# Nanobody variants against a ribonuclease P protein

The target is the ribonuclease P protein component from Saccharospirillaceae.

Target sequence: MQKPFGFRRDLRLLSPAQFRTVFDQVDVKAPAEHCLLLARHNSENRPRLGFILSKKNVRLAVQRNRIKRYAREYLRLHQQELPPLDIIFMGRKGLGSLSDAELHRLVRKQFEKLSRRARS

Starting nanobody, numbered sequentially along the chain: DVQLVESGGGLVQAGGSLRLSCAASGFTFDSIRMYWGRQAPGKGREWVSDILVSINAPYYASSVKGRFTISRDNAKNTLYLQMNNLKPEDTALYYCVKEFMDDDGNNIKVWGQGTQVTVSS

All structures and binding effects here are computed predictions, and experiments might show otherwise.

## Contacts near target Pro16, Arg20 and Lys29

The first trial makes Arg33→Lys + Gly105→Ile. In the binder's CDR1, Arg33 forms a salt bridge with target Asp24 while lying near the like-charged Arg20. Gly105, in CDR3, only grazes target Lys29, Leu36 and Leu38. The pair scores below the start, which remains the current lead. The variant cannot be placed reliably on the target, and neither change can be blamed alone.

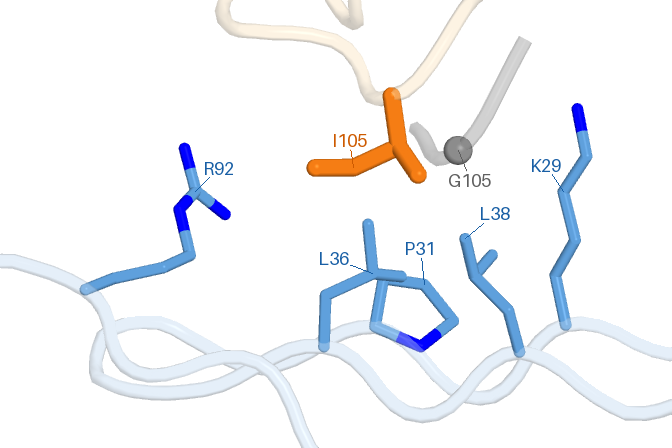
Gly105→Ile, with the old residue in gray, the new in orange, and target Lys29, Pro31, Leu36, Leu38 and Arg92 in blue. Here and below, any dashes link polar atoms that lie close in one sampled model; the discussion ignores those that don't recur across predictions.

Next, Ile55→Phe alters a CDR2 residue that rests against target Pro16. The change is predicted to strengthen binding greatly and enters the current lead. Phenylalanine reaches target Leu14, Ser15 and Phe19 as well as Pro16, so its broad ring probably covers this largely nonpolar patch more fully.

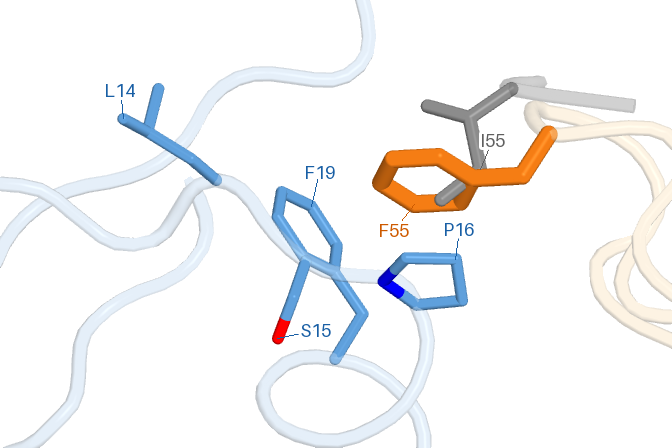
Ile55→Phe beside target Leu14, Ser15, Pro16 and Phe19.

Gly105→Gln adds a side chain where the binder now makes a backbone hydrogen bond to target Lys29. The calculation strongly disfavors it. Glutamine keeps that bond and touches target Pro31, and binder Arg33 gains a bond to the backbone of target Phe23. However, binder Asp30 loses target Ser54 and Lys56, and binder Asp102 loses target Arg92. Glycine may permit a loop shape that supports these other contacts.

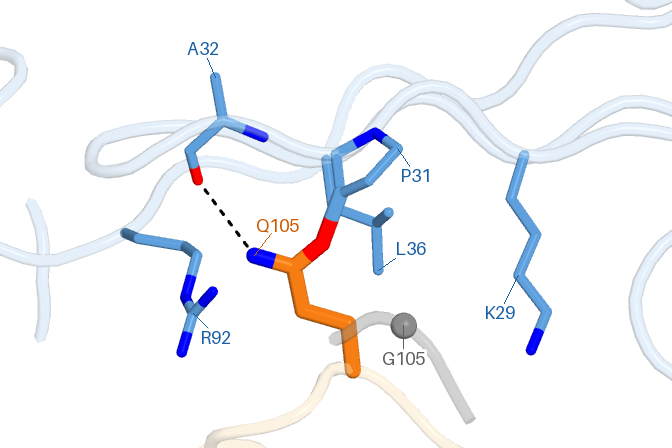
Gly105→Gln with target Lys29, Pro31, Ala32, Leu36 and Arg92.

Asp103→Tyr replaces a CDR3 residue with a backbone hydrogen bond to target Arg92. It scores level with the current lead and is not kept. The bond survives and the ring meets target Glu33, while binder Asp30 loses its bond to target Ser54. Gain and loss may cancel, or both may matter little.

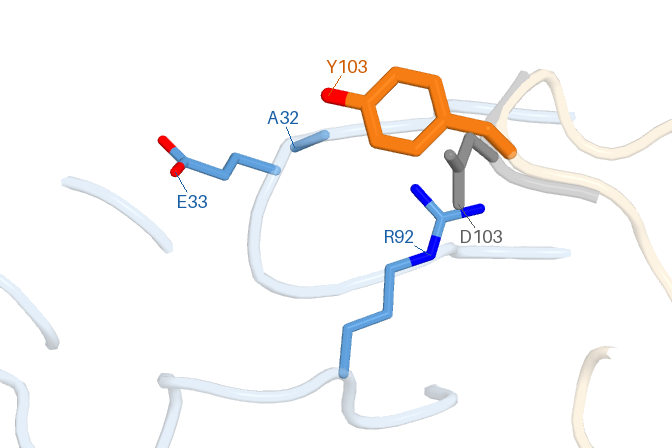
Asp103→Tyr near target Ala32, Glu33 and Arg92.

In CDR2, Leu52→Val shortens a side chain lying against target Pro16 and Phe23. This is expected to hurt binding. Valine touches Pro16 and Arg20 but no longer Phe23, and binder Asp30 settles against target Lys56. Leucine's extra length probably matters for reaching the aromatic ring on this helix.

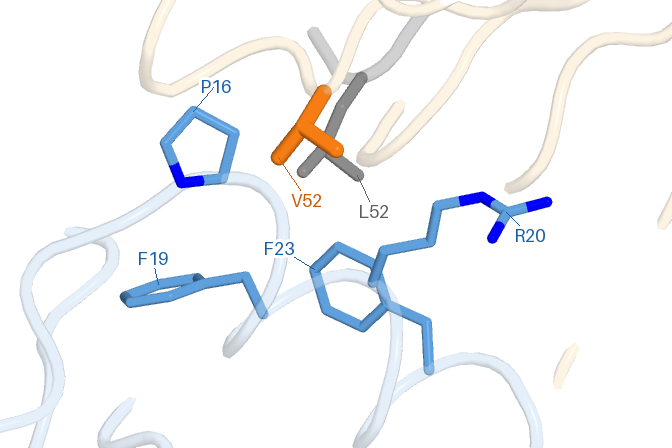
Leu52→Val facing target Pro16, Phe19, Arg20 and Phe23.

Phe55→Thr exchanges the binder ring covering target Leu14, Ser15, Pro16 and Phe19 for a small polar group. The variant scores far below the current lead. No dependable bound structure emerges, but threonine presumably buries too little of this patch.

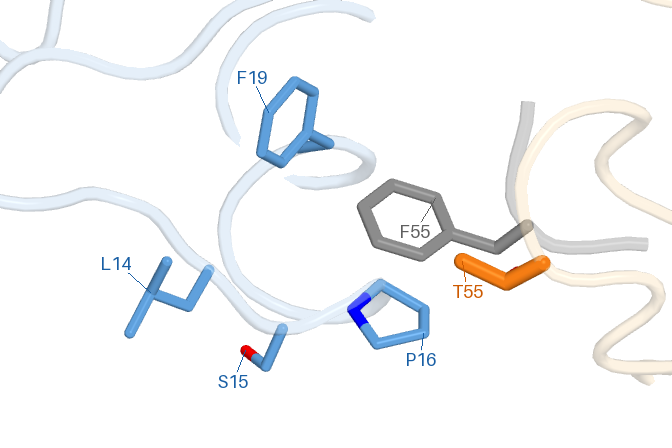
Phe55→Thr, overlaid on the earlier design's pose, with target Leu14, Ser15, Pro16 and Phe19.

## CDR1 and the target loops at Lys56 and Arg92

Asp30→Pro changes a CDR1 residue that hydrogen-bonds to target Ser54 and Asn57 and forms a salt bridge with Lys56. It is predicted to destabilize the complex. Proline holds no lasting contact with the target, probably because its side chain offers nothing to these polar partners.

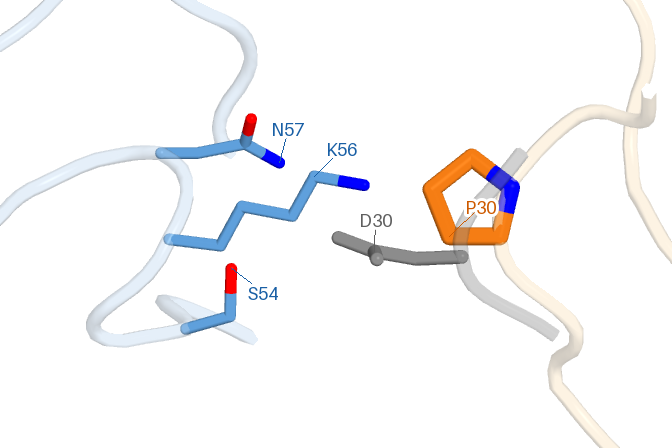
Asp30→Pro near target Ser54, Lys56 and Asn57.

Asp102→Glu lengthens a CDR3 residue that has a backbone hydrogen bond to target Arg92. Weaker binding is predicted. That bond persists, although binder Asp30 loses its link to target Ser54. The contacts do not clearly explain the result.

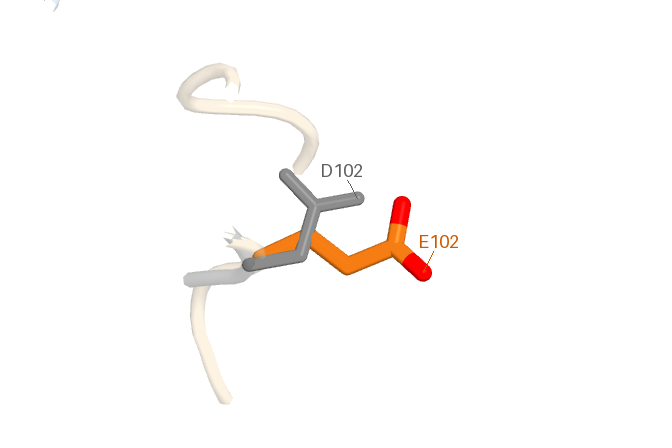
Asp102→Glu, with no target residue close enough to draw.

Ile32→Phe puts a ring in CDR1 where isoleucine leans on target Phe23. The calculation disfavors it heavily. The binder's placement becomes uncertain, so crowding by the larger side chain is only a plausible explanation.

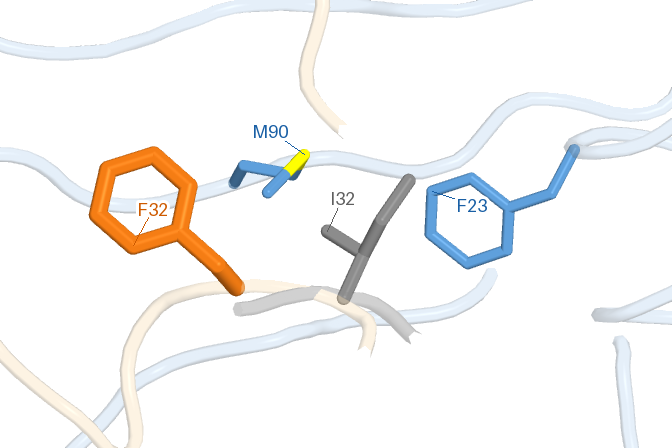
Ile32→Phe with target Phe23 and Met90.

Asp30→Lys + Phe55→Pro alters both the binder's polar link to target Ser54, Lys56 and Asn57 and its ring over Leu14, Ser15, Pro16 and Phe19. Together they are expected to hurt binding severely, and no trustworthy pose results. Repulsion from Lys56 or loss of the ring could be responsible, but this trial cannot separate them.

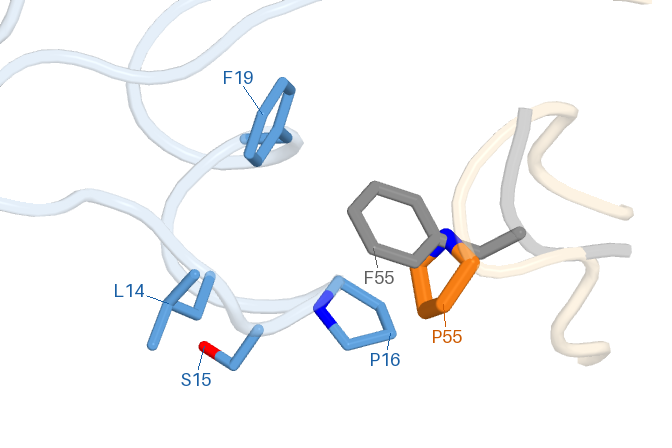
Phe55→Pro, laid onto the earlier design's pose, beside target Leu14, Ser15, Pro16 and Phe19.

The next trial combines Ser54→Ala + Asp103→Tyr. The binder's own Ser54, in CDR2, touches target Ile52, while Asp103 has its backbone bond to target Arg92. The pair is predicted to stabilize the complex, and both changes join the current lead. These contacts remain, though binder Asp30 loses its hydrogen bonds to target Ser54 and Asn57. Since Tyr103 alone made little difference, alanine probably contributes, by itself or with the tyrosine. Its methyl group may suit nonpolar Ile52 better than a hydroxyl does.

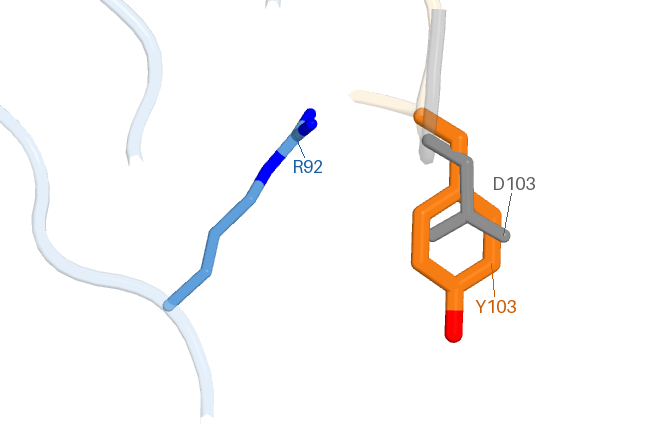
Asp103→Tyr beside target Arg92.

## Around target Phe23, Met90 and Arg92

Ile32→Phe is now tried in the updated lead, where binder Ile32 still contacts target Phe23. It scores below that lead. This time the ring is modelled against Phe23, which binder Met101 also reaches. Contact alone is evidently insufficient, and isoleucine's compact shape probably fits better in both backgrounds.

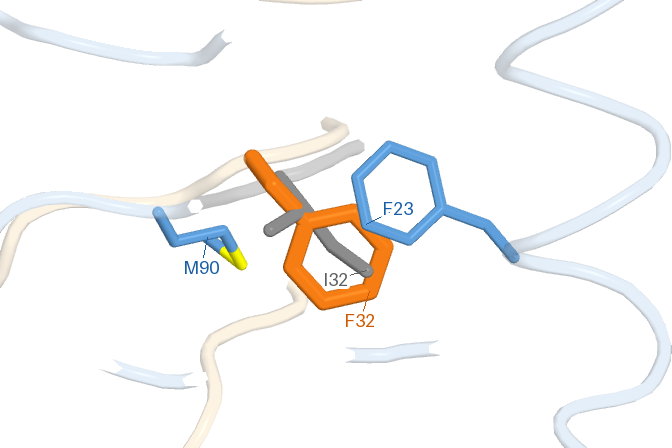
Ile32→Phe next to target Phe23 and Met90.

Glu99→Tyr replaces a CDR3 residue that just brushes target Phe23. The change is predicted to weaken binding sharply. Tyrosine finds no consistent partner on the target, leaving the large effect unexplained by contacts. Glutamate might instead help shape the binder's own loop.

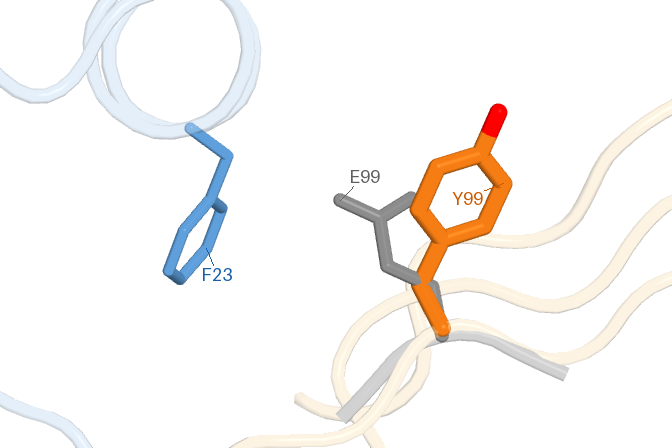
Glu99→Tyr near target Phe23.

Tyr103→Ser removes the ring from the binder residue with a backbone bond to target Arg92. Predicted binding is essentially unchanged, and tyrosine stays. Serine preserves the bond, and binder Asp30 gains a salt bridge with Arg92. Aspartate, tyrosine and serine behave similarly here, suggesting that the backbone does most of the work.

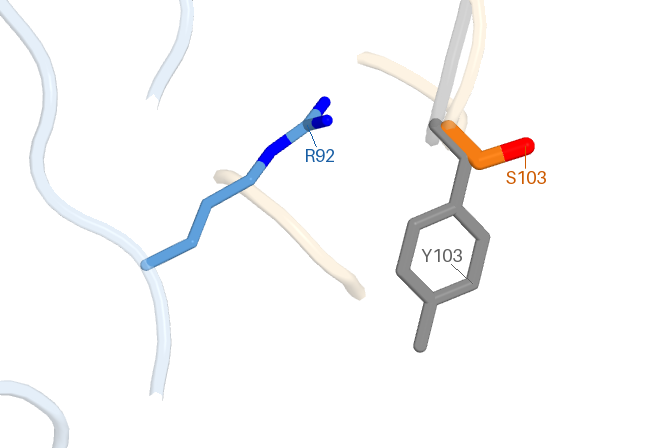
Tyr103→Ser with target Arg92.

Asp30→Asn neutralizes the binder residue that forms a salt bridge with target Lys56. The calculation favors it, and this variant becomes the current lead. Asparagine lies against target Met90 and hydrogen-bonds to Arg92 and the backbone of Gly91. Binder Phe29 also meets Arg92, while binder Phe55 loses touch with target Ser15. Unlike a carboxylate, an amide can both donate and accept hydrogen bonds, which may enable this arrangement.

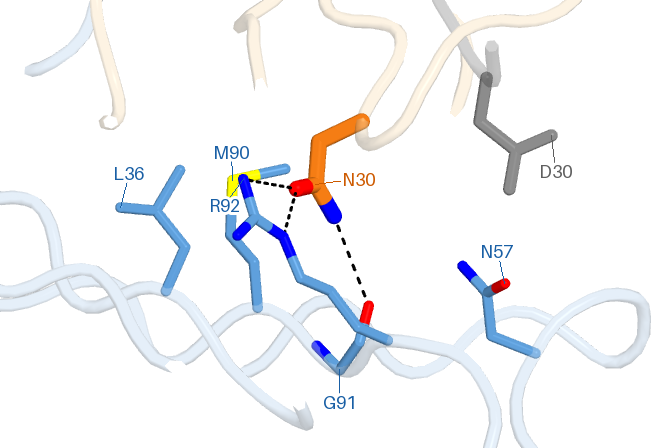
Asp30→Asn, with the old binder laid onto the new pose, among target Leu36, Asn57, Met90, Gly91 and Arg92.

## CDR2 at target Pro16

Ala57→His enlarges a CDR2 residue that touches target Pro16. The variant scores about the same as the current lead, so alanine is retained. Histidine also contacts only Pro16, suggesting that there is room here but little for the added bulk to engage.

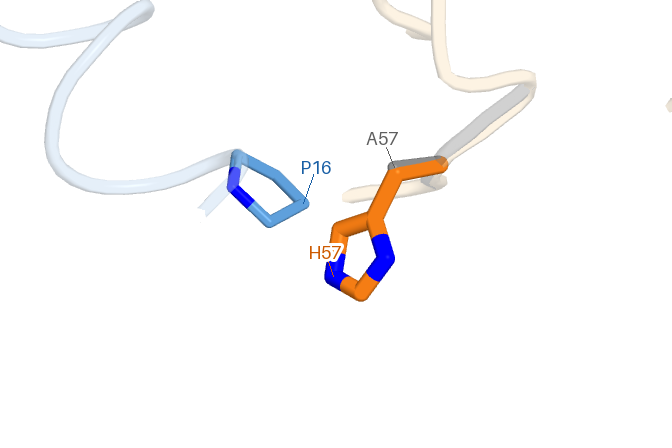
Ala57→His beside target Pro16.

In Phe55→Ser + Tyr103→Val, the binder gives up one ring against target Pro16 and Phe19 and another against Glu33, at the position with a backbone bond to Arg92. The pair is predicted to destabilize the complex greatly, and its bound arrangement is unresolved. The earlier threonine result makes Ser55 the likelier cause, although valine is not tested alone.

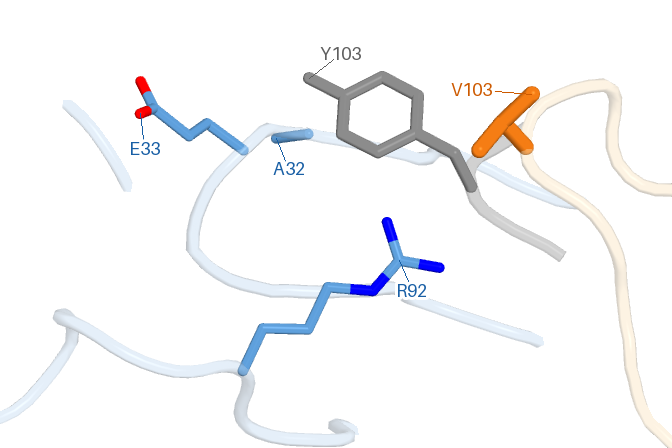
Tyr103→Val, superimposed on the earlier design's pose, with target Ala32, Glu33 and Arg92.

## The whole interface

The best design carries Asp30→Asn + Ser54→Ala + Ile55→Phe + Asp103→Tyr. It scores far above the start, and its interface is predicted with confidence.

Final sequence: DVQLVESGGGLVQAGGSLRLSCAASGFTFNSIRMYWGRQAPGKGREWVSDILVAFNAPYYASSVKGRFTISRDNAKNTLYLQMNNLKPEDTALYYCVKEFMDYDGNNIKVWGQGTQVTVSS

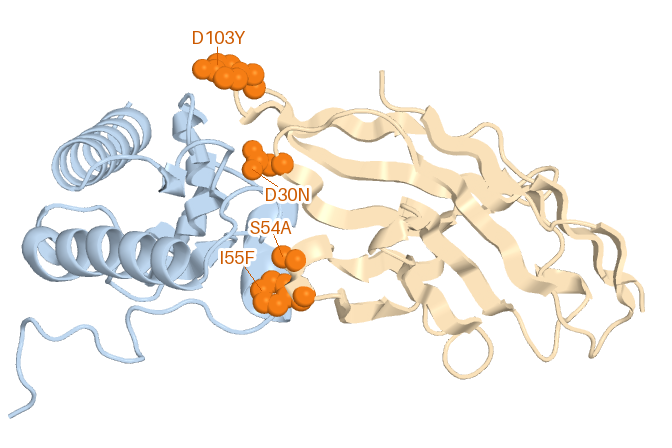
The final complex, with the target in pale blue, the binder in pale orange, and side chains that differ from the start as orange spheres.

The predictions favor a binder that covers the target's helical Pro16, Phe19 and Phe23 with well-sized nonpolar side chains: an aromatic ring at position 55, leucine at 52 and isoleucine at 32. At binder position 30 they prefer a neutral amide that bonds to target Gly91 and Arg92. Alanine at 54, facing target Ile52, is favored at least alongside Tyr103.

Around these, the modelled complex pairs binder Arg33 with target Asp24 and binder Asp50 with target Arg20, and sets binder Met101 against target Leu36 and Leu38, although no trial isolates their contributions. Binder positions 102 and 103 hold target Arg92 through backbone bonds, and positions 57 and 103 tolerate some variety.

The calculations argue against small residues at binder position 55, valine at 52, phenylalanine at 32 and proline at 30. They also favor keeping Glu99, Asp102 and Gly105 in CDR3, where the larger replacements tried are expected to hurt binding even though the original residues make little side-chain contact with the target.